# Reading a Minibinder's Interface with RuvC, Swap by Swap

The target is the crossover junction endodeoxyribonuclease RuvC from Chloroflexota: MGIDPALTTTGYAVVTADSRGSVSLLEGGLIRTKSSDSLEQRLKTINSTLSEVIEEFEPDEVAIEDLHARYRNLKTAIIMGHARGVAILAAGSADLPVHHYQPARVKNIVAGSGRADKAQMKRAVSIHLGLTTEITKDDVADAVGIAICHVQVTGAPPTN

The starting design is a 64-residue minibinder: MSEVERLKAQNPAMAESFVKRFYKKMGGPTPEAERKLEKALEVLAKLVAKGEFIVRETQLQFLQ

Backbone model:
């Protein structure tokens, strides 16, 4: 399961992978919260919705995008940390392993460039999934990219 | 070929997962659950054809 956390719009993607590393999408979703709601209510919405998705799909692992190396201001970094924290808590409450990936690493593995733009990411994700129609929601595509990145990183053949 | 048939052919893992989870929430494959599932799959197929892939809301819409 891949998660792209943000306070206003959190993206998630539940994927399955076969023994050959071929990835299929089971569900993409967006968790939207209103700026007019209290911080505690917004964070509760993110945590409880992700907990419901985890309970429903029973993923083996969770992959979450790490914080960016640079933010323009501390308030943005703190808000992203809040959203990320409640997403991690949902996975931790279900006793799932959580894996963290830098944004540039996700882009490099999935799209071949750490500087890939939104269109390049949507195209690359759709190719990895073998889709005939590109994913239209940027935050869903980003969450799928995080999940694909994790599958690619862990796709080494098992040793006997 | 219908949009649902295309969904099942091009996105078999998604369709299978959707059907399984839908019946689990309905309490099993009753005639009413089957009718509701057919309608839900039609809506899902249209969303997937548009590239939206937002499945959870579609499923919740038909559990009411």
């Amino acid at each position: 399961m891949g998660i792209d956390p943000a306070l206003t719009t959190t993206g998630y993607a539940v994927v399955t992978a076969d023994s050959r590393g071929s990835v299929s999408l089971l569900e993409g979703g967006l968790i939207r919260t209103k700026s007019s709601d209290s911080l505690e209510q917004r964070l509760k919405t993110i945590n409880s919705t992700l907990s419901e998705v985890i309970e429903e799909f029973e993923p083996d692992e969770v992959a979450i995008e790490d914080l960016h190396a640079r933010y323009r201001n501390l308030k943005t970094a703190i808000i992203m940390g809040h959203a990320r924290g409640v997403a991690i808590l949902a996975a931790g409450s279900a006793d799932l392993p959580v894996h963290h990936y830098q944004p540039a690493r996700v882009k490099n593995i999935v799209a071949g460039s750490g500087r890939a733009d939104k269109a390049q990411m949507k195209r690359a994700v759709s190719i990895h999934l073998g889709l005939t129609t590109e994913i239209t929601k940027d935050d869903v595509a980003d969450a799928v990219g995080i999940a694909i990145c994790h599958v690619q990183v862990t796709g080494a053949p098992p040793t006997n | 070929m219908s949009e649902v048939e295309r969904l099942k052919a091009q996105n078999p893992a998604m369709a299978e997962s959707f059907v399984k989870r839908f019946y689990k929430k309905m309490g099993g494959p009753t005639p009413e659950a089957e009718r509701k599932l057919e309608k839900a799959l039609e809506v899902l197929a249209k969303l997937v054809a548009k590239g939206e892939f937002i499945v959870r809301e579609t499923q919740l819409q038909f559990l009411q």

The site on the target has three parts: a strand running through L25, L26, E27 and G28; a helix carrying acidic E52 and E56 beside hydrophobic V53 and F57; and a loop from G130 to T136. The binder initially meets the strand with M14, F53 and V55, the helix with R21, K25 and R56, and the loop with Q10, G51 and F53.

Every structure here is modeled and every verdict on binding predicted, not measured. Each candidate is built on the running best, and residues below belong to the binder unless marked as the target's.

## 1. Q10E

What happens when Q10E puts a negative charge on helix 1? The swap is predicted to be neutral and is not kept. Glutamine and glutamate have similar reach, and both hydrogen-bond to target T132.

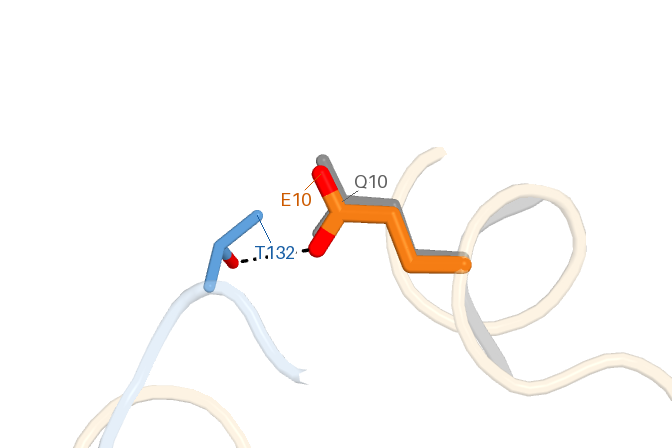
Q10E beside target T132, with the old side chain gray, the new one orange and the target blue. Throughout, dashed lines are the polar contacts of just the one model drawn; the discussion ignores those that don't recur across predictions.

## 2. A49L

Does a larger side chain on helix 3, through A49L, matter? The candidate ranks about level, so the starting design stays. The L49 backbone gains a hydrogen bond to target T133, while I54 loses its packing against target L30 and K137. Gains and losses may cancel.

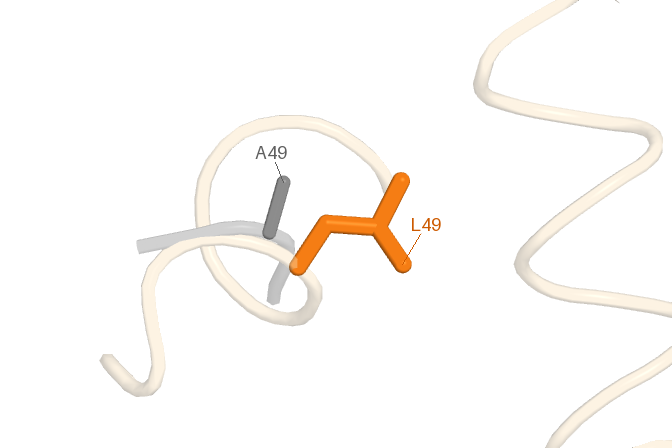
A close-up of A49L.

## 3. Q10S/R56A

What if Q10S/R56A shortens side chains on helices 1 and 4? The pair underperforms in silico and is dropped. S10 loses the hydrogen bond to target T132, and A56 gives up arginine's salt bridges to target E52 and E56 and its packing on target V53. The lost charge pairing is a plausible cause, though the swaps are not separated.

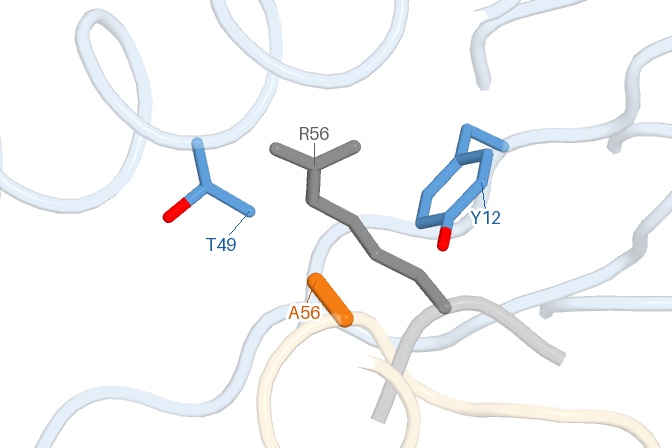
R56A near target Y12 and T49, with the old binder laid onto the new pose.

## 4. A49G/R56G

How do two glycines, A49G/R56G, fare in helices 3 and 4? They are disfavored by the calculation, and the running best stands. Position 49 only grazes the target either way. G56 keeps the backbone hydrogen bond to target E27 but has no side chain to reach the acidic helix. That again points toward arginine, although glycine may also loosen either helix.

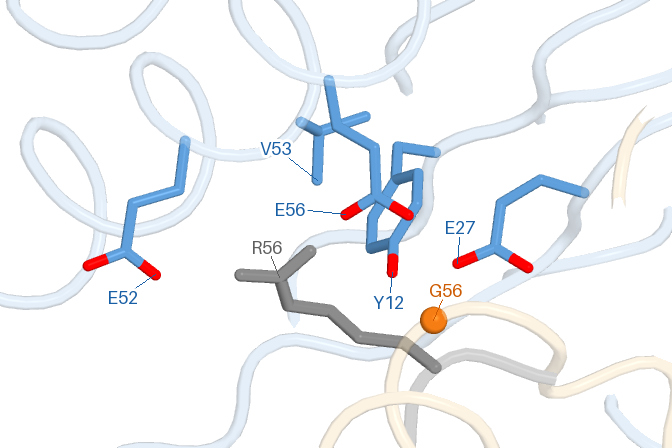
R56G with target Y12, E27, E52, V53 and E56.

## 5. V48I/F53M/R56Y

What does V48I/F53M/R56Y do across helix 3, the following loop and helix 4? It ranks far lower and is discarded, with no reliable placement on the target. Methionine replaces the ring that sat against target L25, L131 and I135, and tyrosine cannot form arginine's salt bridges. Either could matter more than the swap at peripheral position 48.

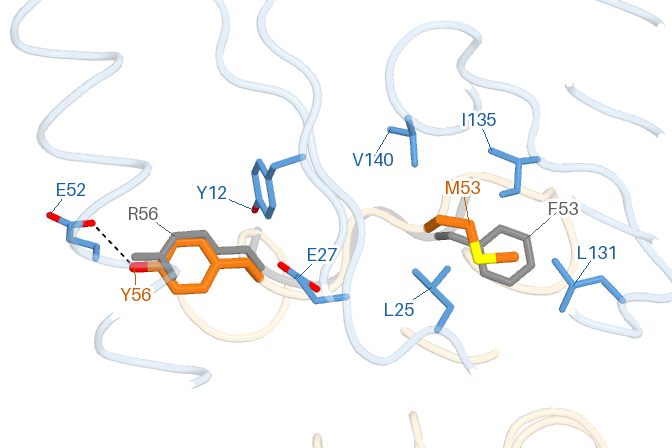
F53M and R56Y among target residues including L25, E27, E52, L131 and I135.

## 6. V48H/I54D

Suppose V48H/I54D turns two hydrophobic residues polar, in helix 3 and the next loop: what follows? This candidate outperforms the start in silico and becomes the running best.

H48 merely brushes target L131. Where I54 leaned on target L30 and K137, D54 rests against target G29 and takes over from V55 a backbone hydrogen bond to target G28. N11 and the A49 backbone gain hydrogen bonds to target L25 and T133, respectively. This rearrangement may outweigh placing an acid near target E27, but neither swap can be credited alone.

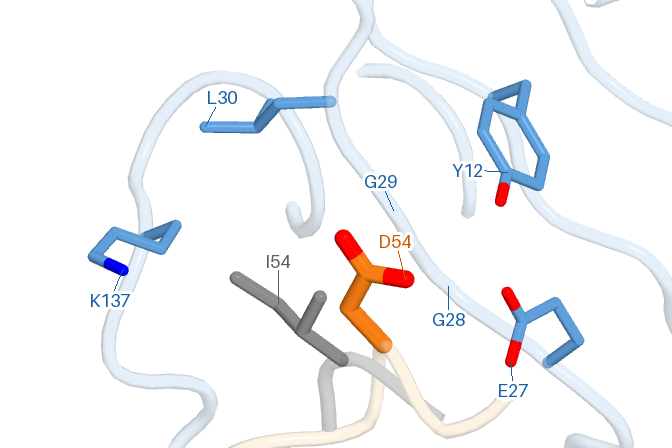
I54D with target E27, G28, G29, L30 and K137.

## 7. Q10E/T58V/Q59M

What about glutamate at 10 together with two helix 4 swaps, Q10E/T58V/Q59M? The combination is predicted to be beneficial, and all three are carried forward. E10 keeps the hydrogen bond to target T132, adds one to that residue's backbone and nestles against target L131 and T132. Positions 58 and 59 still make little or no contact. The visible gain is at 10, yet Q10E alone was neutral earlier, so its companions or the new background may contribute.

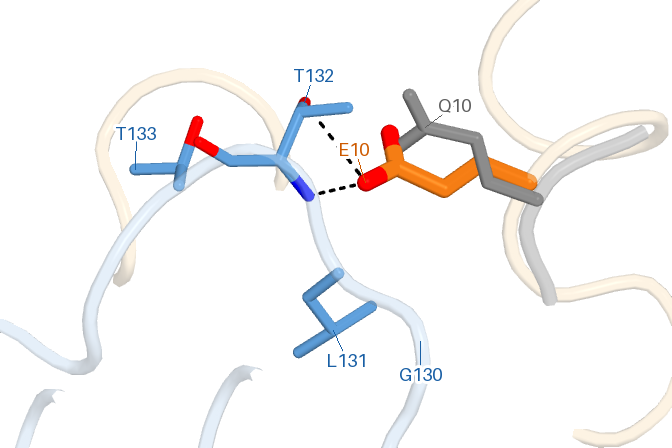
Q10E beside target G130, L131, T132 and T133.

## 8. E10Q/M26L/D54L

Where does E10Q/M26L/D54L land, restoring glutamine and adding leucines to helix 2 and the loop? It is predicted to be tolerated, with no advantage, and is not adopted. Q10 hardly reaches target T132, and position 26 stays out of the interface. L54 trades the backbone bond to target G28 for packing on target L30 and removes a like-charge pairing, which may balance the losses.

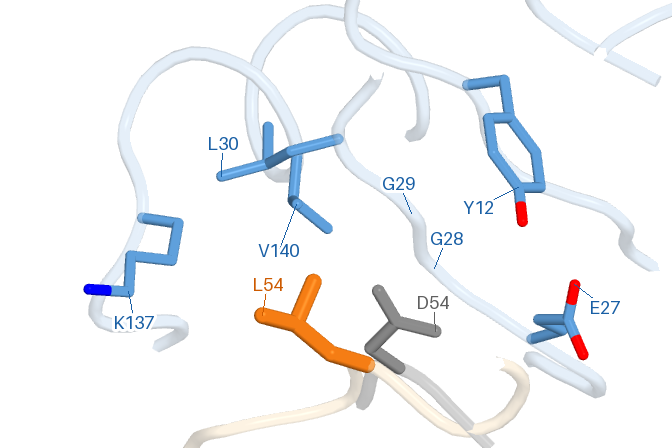
D54L with target E27, G28, G29, L30 and K137.

## 9. E10V

How much changes with E10V alone, a small hydrophobic residue on helix 1? The ranking hardly moves, and E10 stays. Valine still touches target L131 but makes neither hydrogen bond to target T132, so those bonds appear dispensable here.

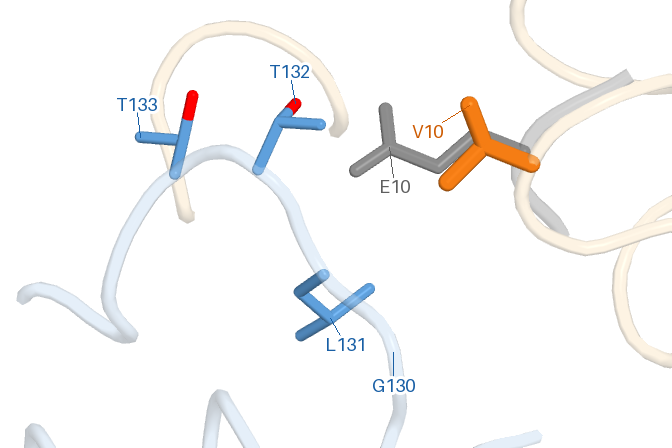
E10V beside target G130, L131, T132 and T133.

## 10. M14W/G51N/R56V

What comes of M14W/G51N/R56V, in helix 2, the loop and helix 4? It is predicted to be severely damaging and is set aside; the model finds no dependable binding position. Previously, M14 lay against target L25 and L26, the G51 backbone bonded to target T136, and R56 paired with the acidic helix. Any of the three swaps could be responsible.

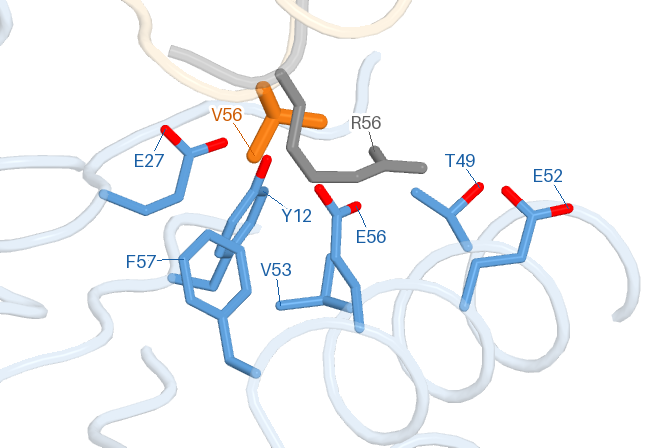
R56V laid onto the earlier design's pose, near target E27, E52, V53, E56 and F57.

## 11. R56F

What does an aromatic ring do on helix 4 when R56F is the only swap? It is strongly disfavored by the calculation, and arginine remains. The variant's placement is uncertain, but we know what it removes: a chain that packed against target E27, V53 and F57, tipped by a charge that paired with target E52 and E56. Hydrophobic bulk apparently cannot replace that combination.

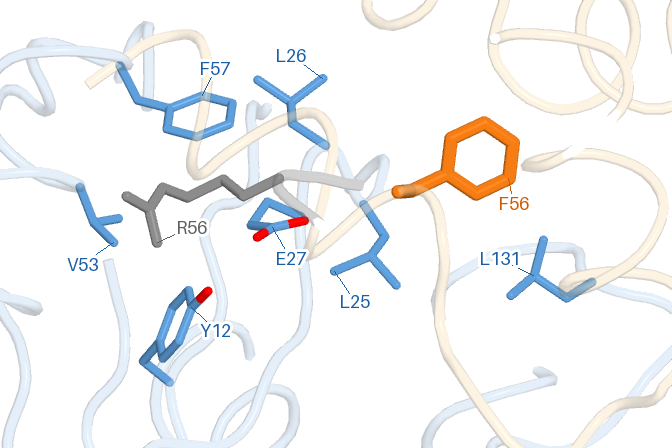
R56F laid onto the earlier design's pose, near target Y12, E27, V53 and F57.

## 12. M14W/V55Y

How does the interface respond to larger aromatics on helices 2 and 4, M14W/V55Y? The candidate underperforms badly in silico and is dropped. W14 touches target L26 but loses target L25, while Y55 keeps valine's contacts with target E27 and adds target F57. Nearby, E10 and N11 lose hydrogen bonds to the target backbone. The extra bulk may displace this edge of the binder, though we cannot say which ring is responsible.

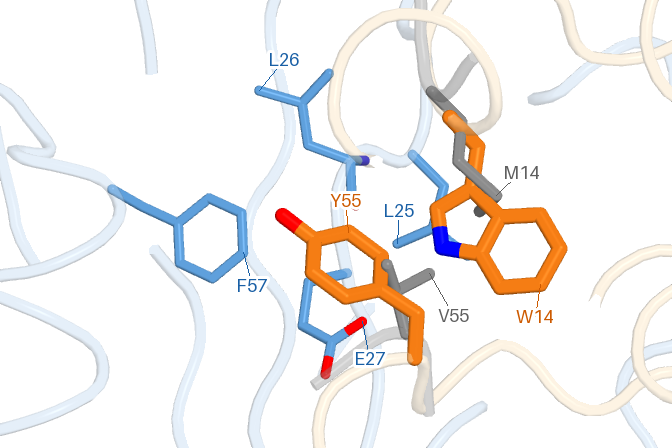
V55Y and M14W with target L25, L26, E27 and F57.

## 13. V55T

And if V55T exchanges one methyl group for a hydroxyl at the start of helix 4? It ranks far higher and becomes the running best. Valine rested against target E27 and bonded to it through the backbone. Threonine keeps that bond and adds one from its side chain, while R56 gains packing on target E56. The likely benefit is a polar partner for the target's glutamate with almost no change in shape.

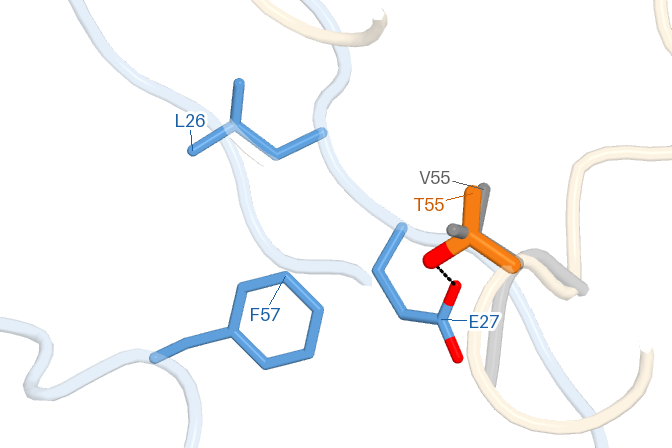
V55T with target L26, E27 and F57.

## 14. E10Q/D54I

What happens when E10Q/D54I returns two positions to their starting residues? The pair is predicted to be deleterious, so both acids stay. Q10 retains a hydrogen bond to target T132 but loses glutamate's other contacts. I54 keeps the contacts with target G28 and G29 and removes the charge near target E27. Since similar swaps were tolerated in candidate 8, the contacts do not readily explain this result.

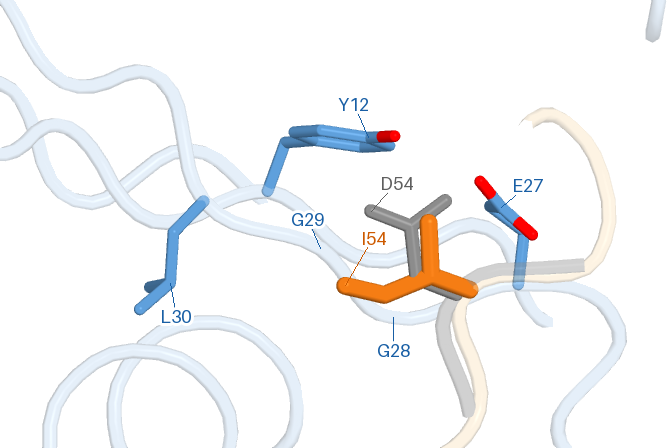
D54I with target Y12, E27, G28, G29 and L30.

## 15. E10R/T55D

What should we expect from E10R/T55D, reversing a charge on helix 1 and adding one on helix 4? It ranks far lower and is not kept. R10 touches target T132 without hydrogen-bonding to it. D55 gains a backbone bond to target G28 but loses threonine's bonds to target E27. Replacing a donor with an acid beside that glutamate is probably costly, although R10 may share the blame.

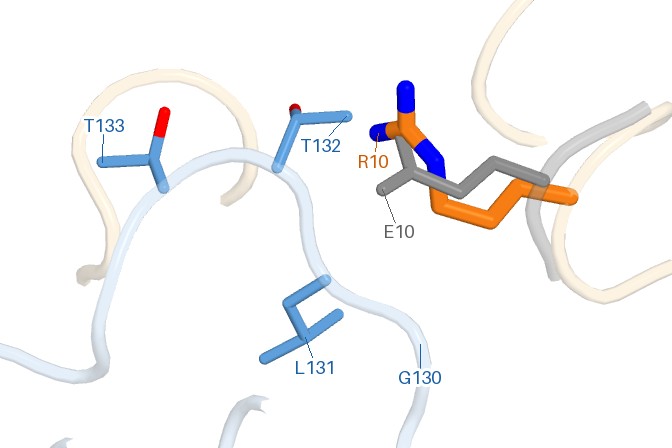
E10R beside target G130, L131, T132 and T133.

## 16. E10L/F53Q/D54L

How does E10L/F53Q/D54L fare, with leucines for two acids and an amide for the loop's ring? It is predicted to be highly deleterious and is discarded, with no trustworthy model of the complex. Valine at 10 and leucine at 54 were tolerated in an earlier background. Suspicion therefore falls on F53Q, which removes the hydrophobic partner of target L25, L131 and I135, but that swap is not isolated.

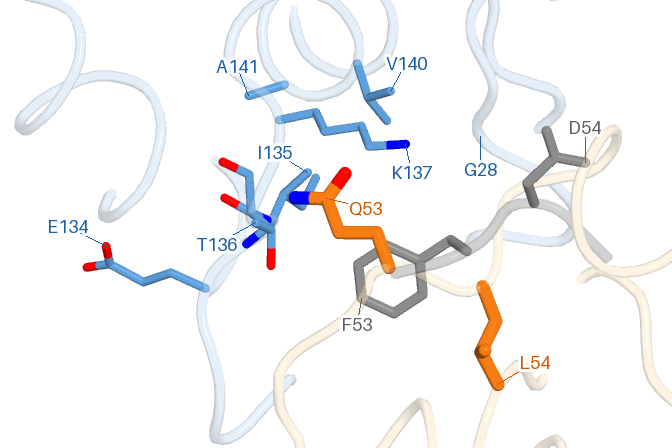
F53Q and D54L laid onto the earlier design's pose, near target G28, I135, T136 and K137.

## 17. E10M/R21K/F53H

What about E10M/R21K/F53H, which puts methionine on helix 1 while keeping a positive charge on helix 2 and a ring in the loop? It underperforms in silico by a wide margin, leaving the running best unchanged. M10 loses the hydrogen bonds to target T132, and K21 forms its salt bridge with target E27 instead of target E56. H53 still meets target L25 and I135 but loses target L131. A smaller, more polar ring may suit this patch poorly, though all three swaps could contribute.

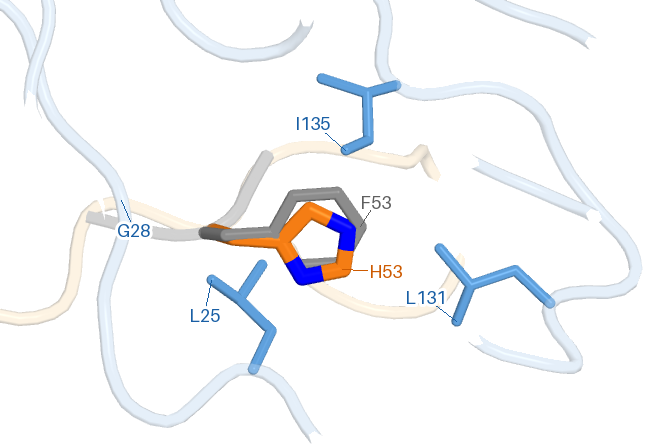
F53H with target L25, G28, L131 and I135.

## 18. G51D/T55P

What follows when G51D/T55P places aspartate in the loop and proline at the start of helix 4? The pair is heavily disfavored by the calculation and is dropped; how it would sit on the target is unclear. Both original residues used their backbones, G51 bonding to target T136 and T55 to target E27. Aspartate may restrict a turn that glycine allows, and proline has neither a backbone NH nor a hydroxyl to donate.

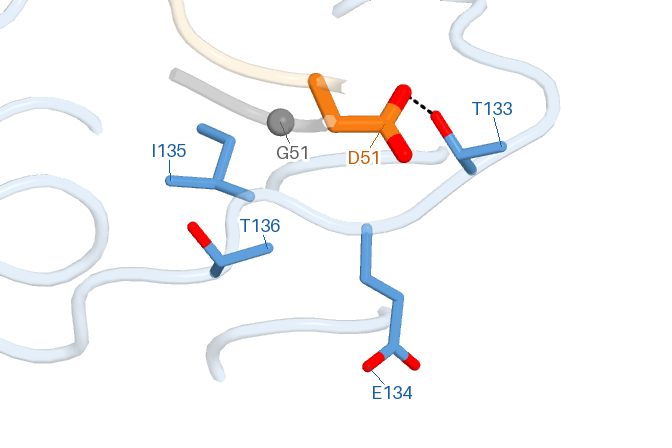
G51D with target T133, E134, I135 and T136.

## What this target wants from a binder

The overall best is candidate 13, which carries Q10E/V48H/I54D/V55T/T58V/Q59M and ranks far higher than the start, with a confidently predicted interface.

Its sequence is: MSEVERLKAENPAMAESFVKRFYKKMGGPTPEAERKLEKALEVLAKLHAKGEFDTREVMLQFLQ

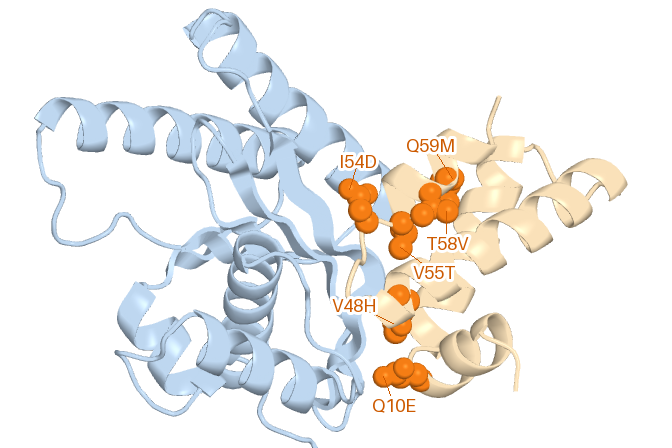
The final complex, with the target pale blue, the binder pale orange and the side chains that differ from the start as orange spheres.

The predictions favor a binder whose residues 50 to 56 form backbone hydrogen bonds with target T136, G28 and E27. Within that stretch, single swaps give the clearest advice. Position 55 favors threonine, a small hydrogen-bond donor for target E27. Position 56 favors arginine, which both packs against the target helix and pairs with its acids; every candidate lacking it ranks lower.

Evidence from combined swaps is less direct, but supports phenylalanine at 53 against target L25, L131 and I135, glycine at 51, and methionine at 14 against target L25 and L26. R21 supplies another positive charge for target E56. Positions 10 and 54 look more permissive, although the best design has acids at both and reverting them together ranks lower.

The calculations argue against uncharged residues at 56, polar replacements at 53, large aromatics at 14 and 55 together, and combinations that put aspartate or proline at 55.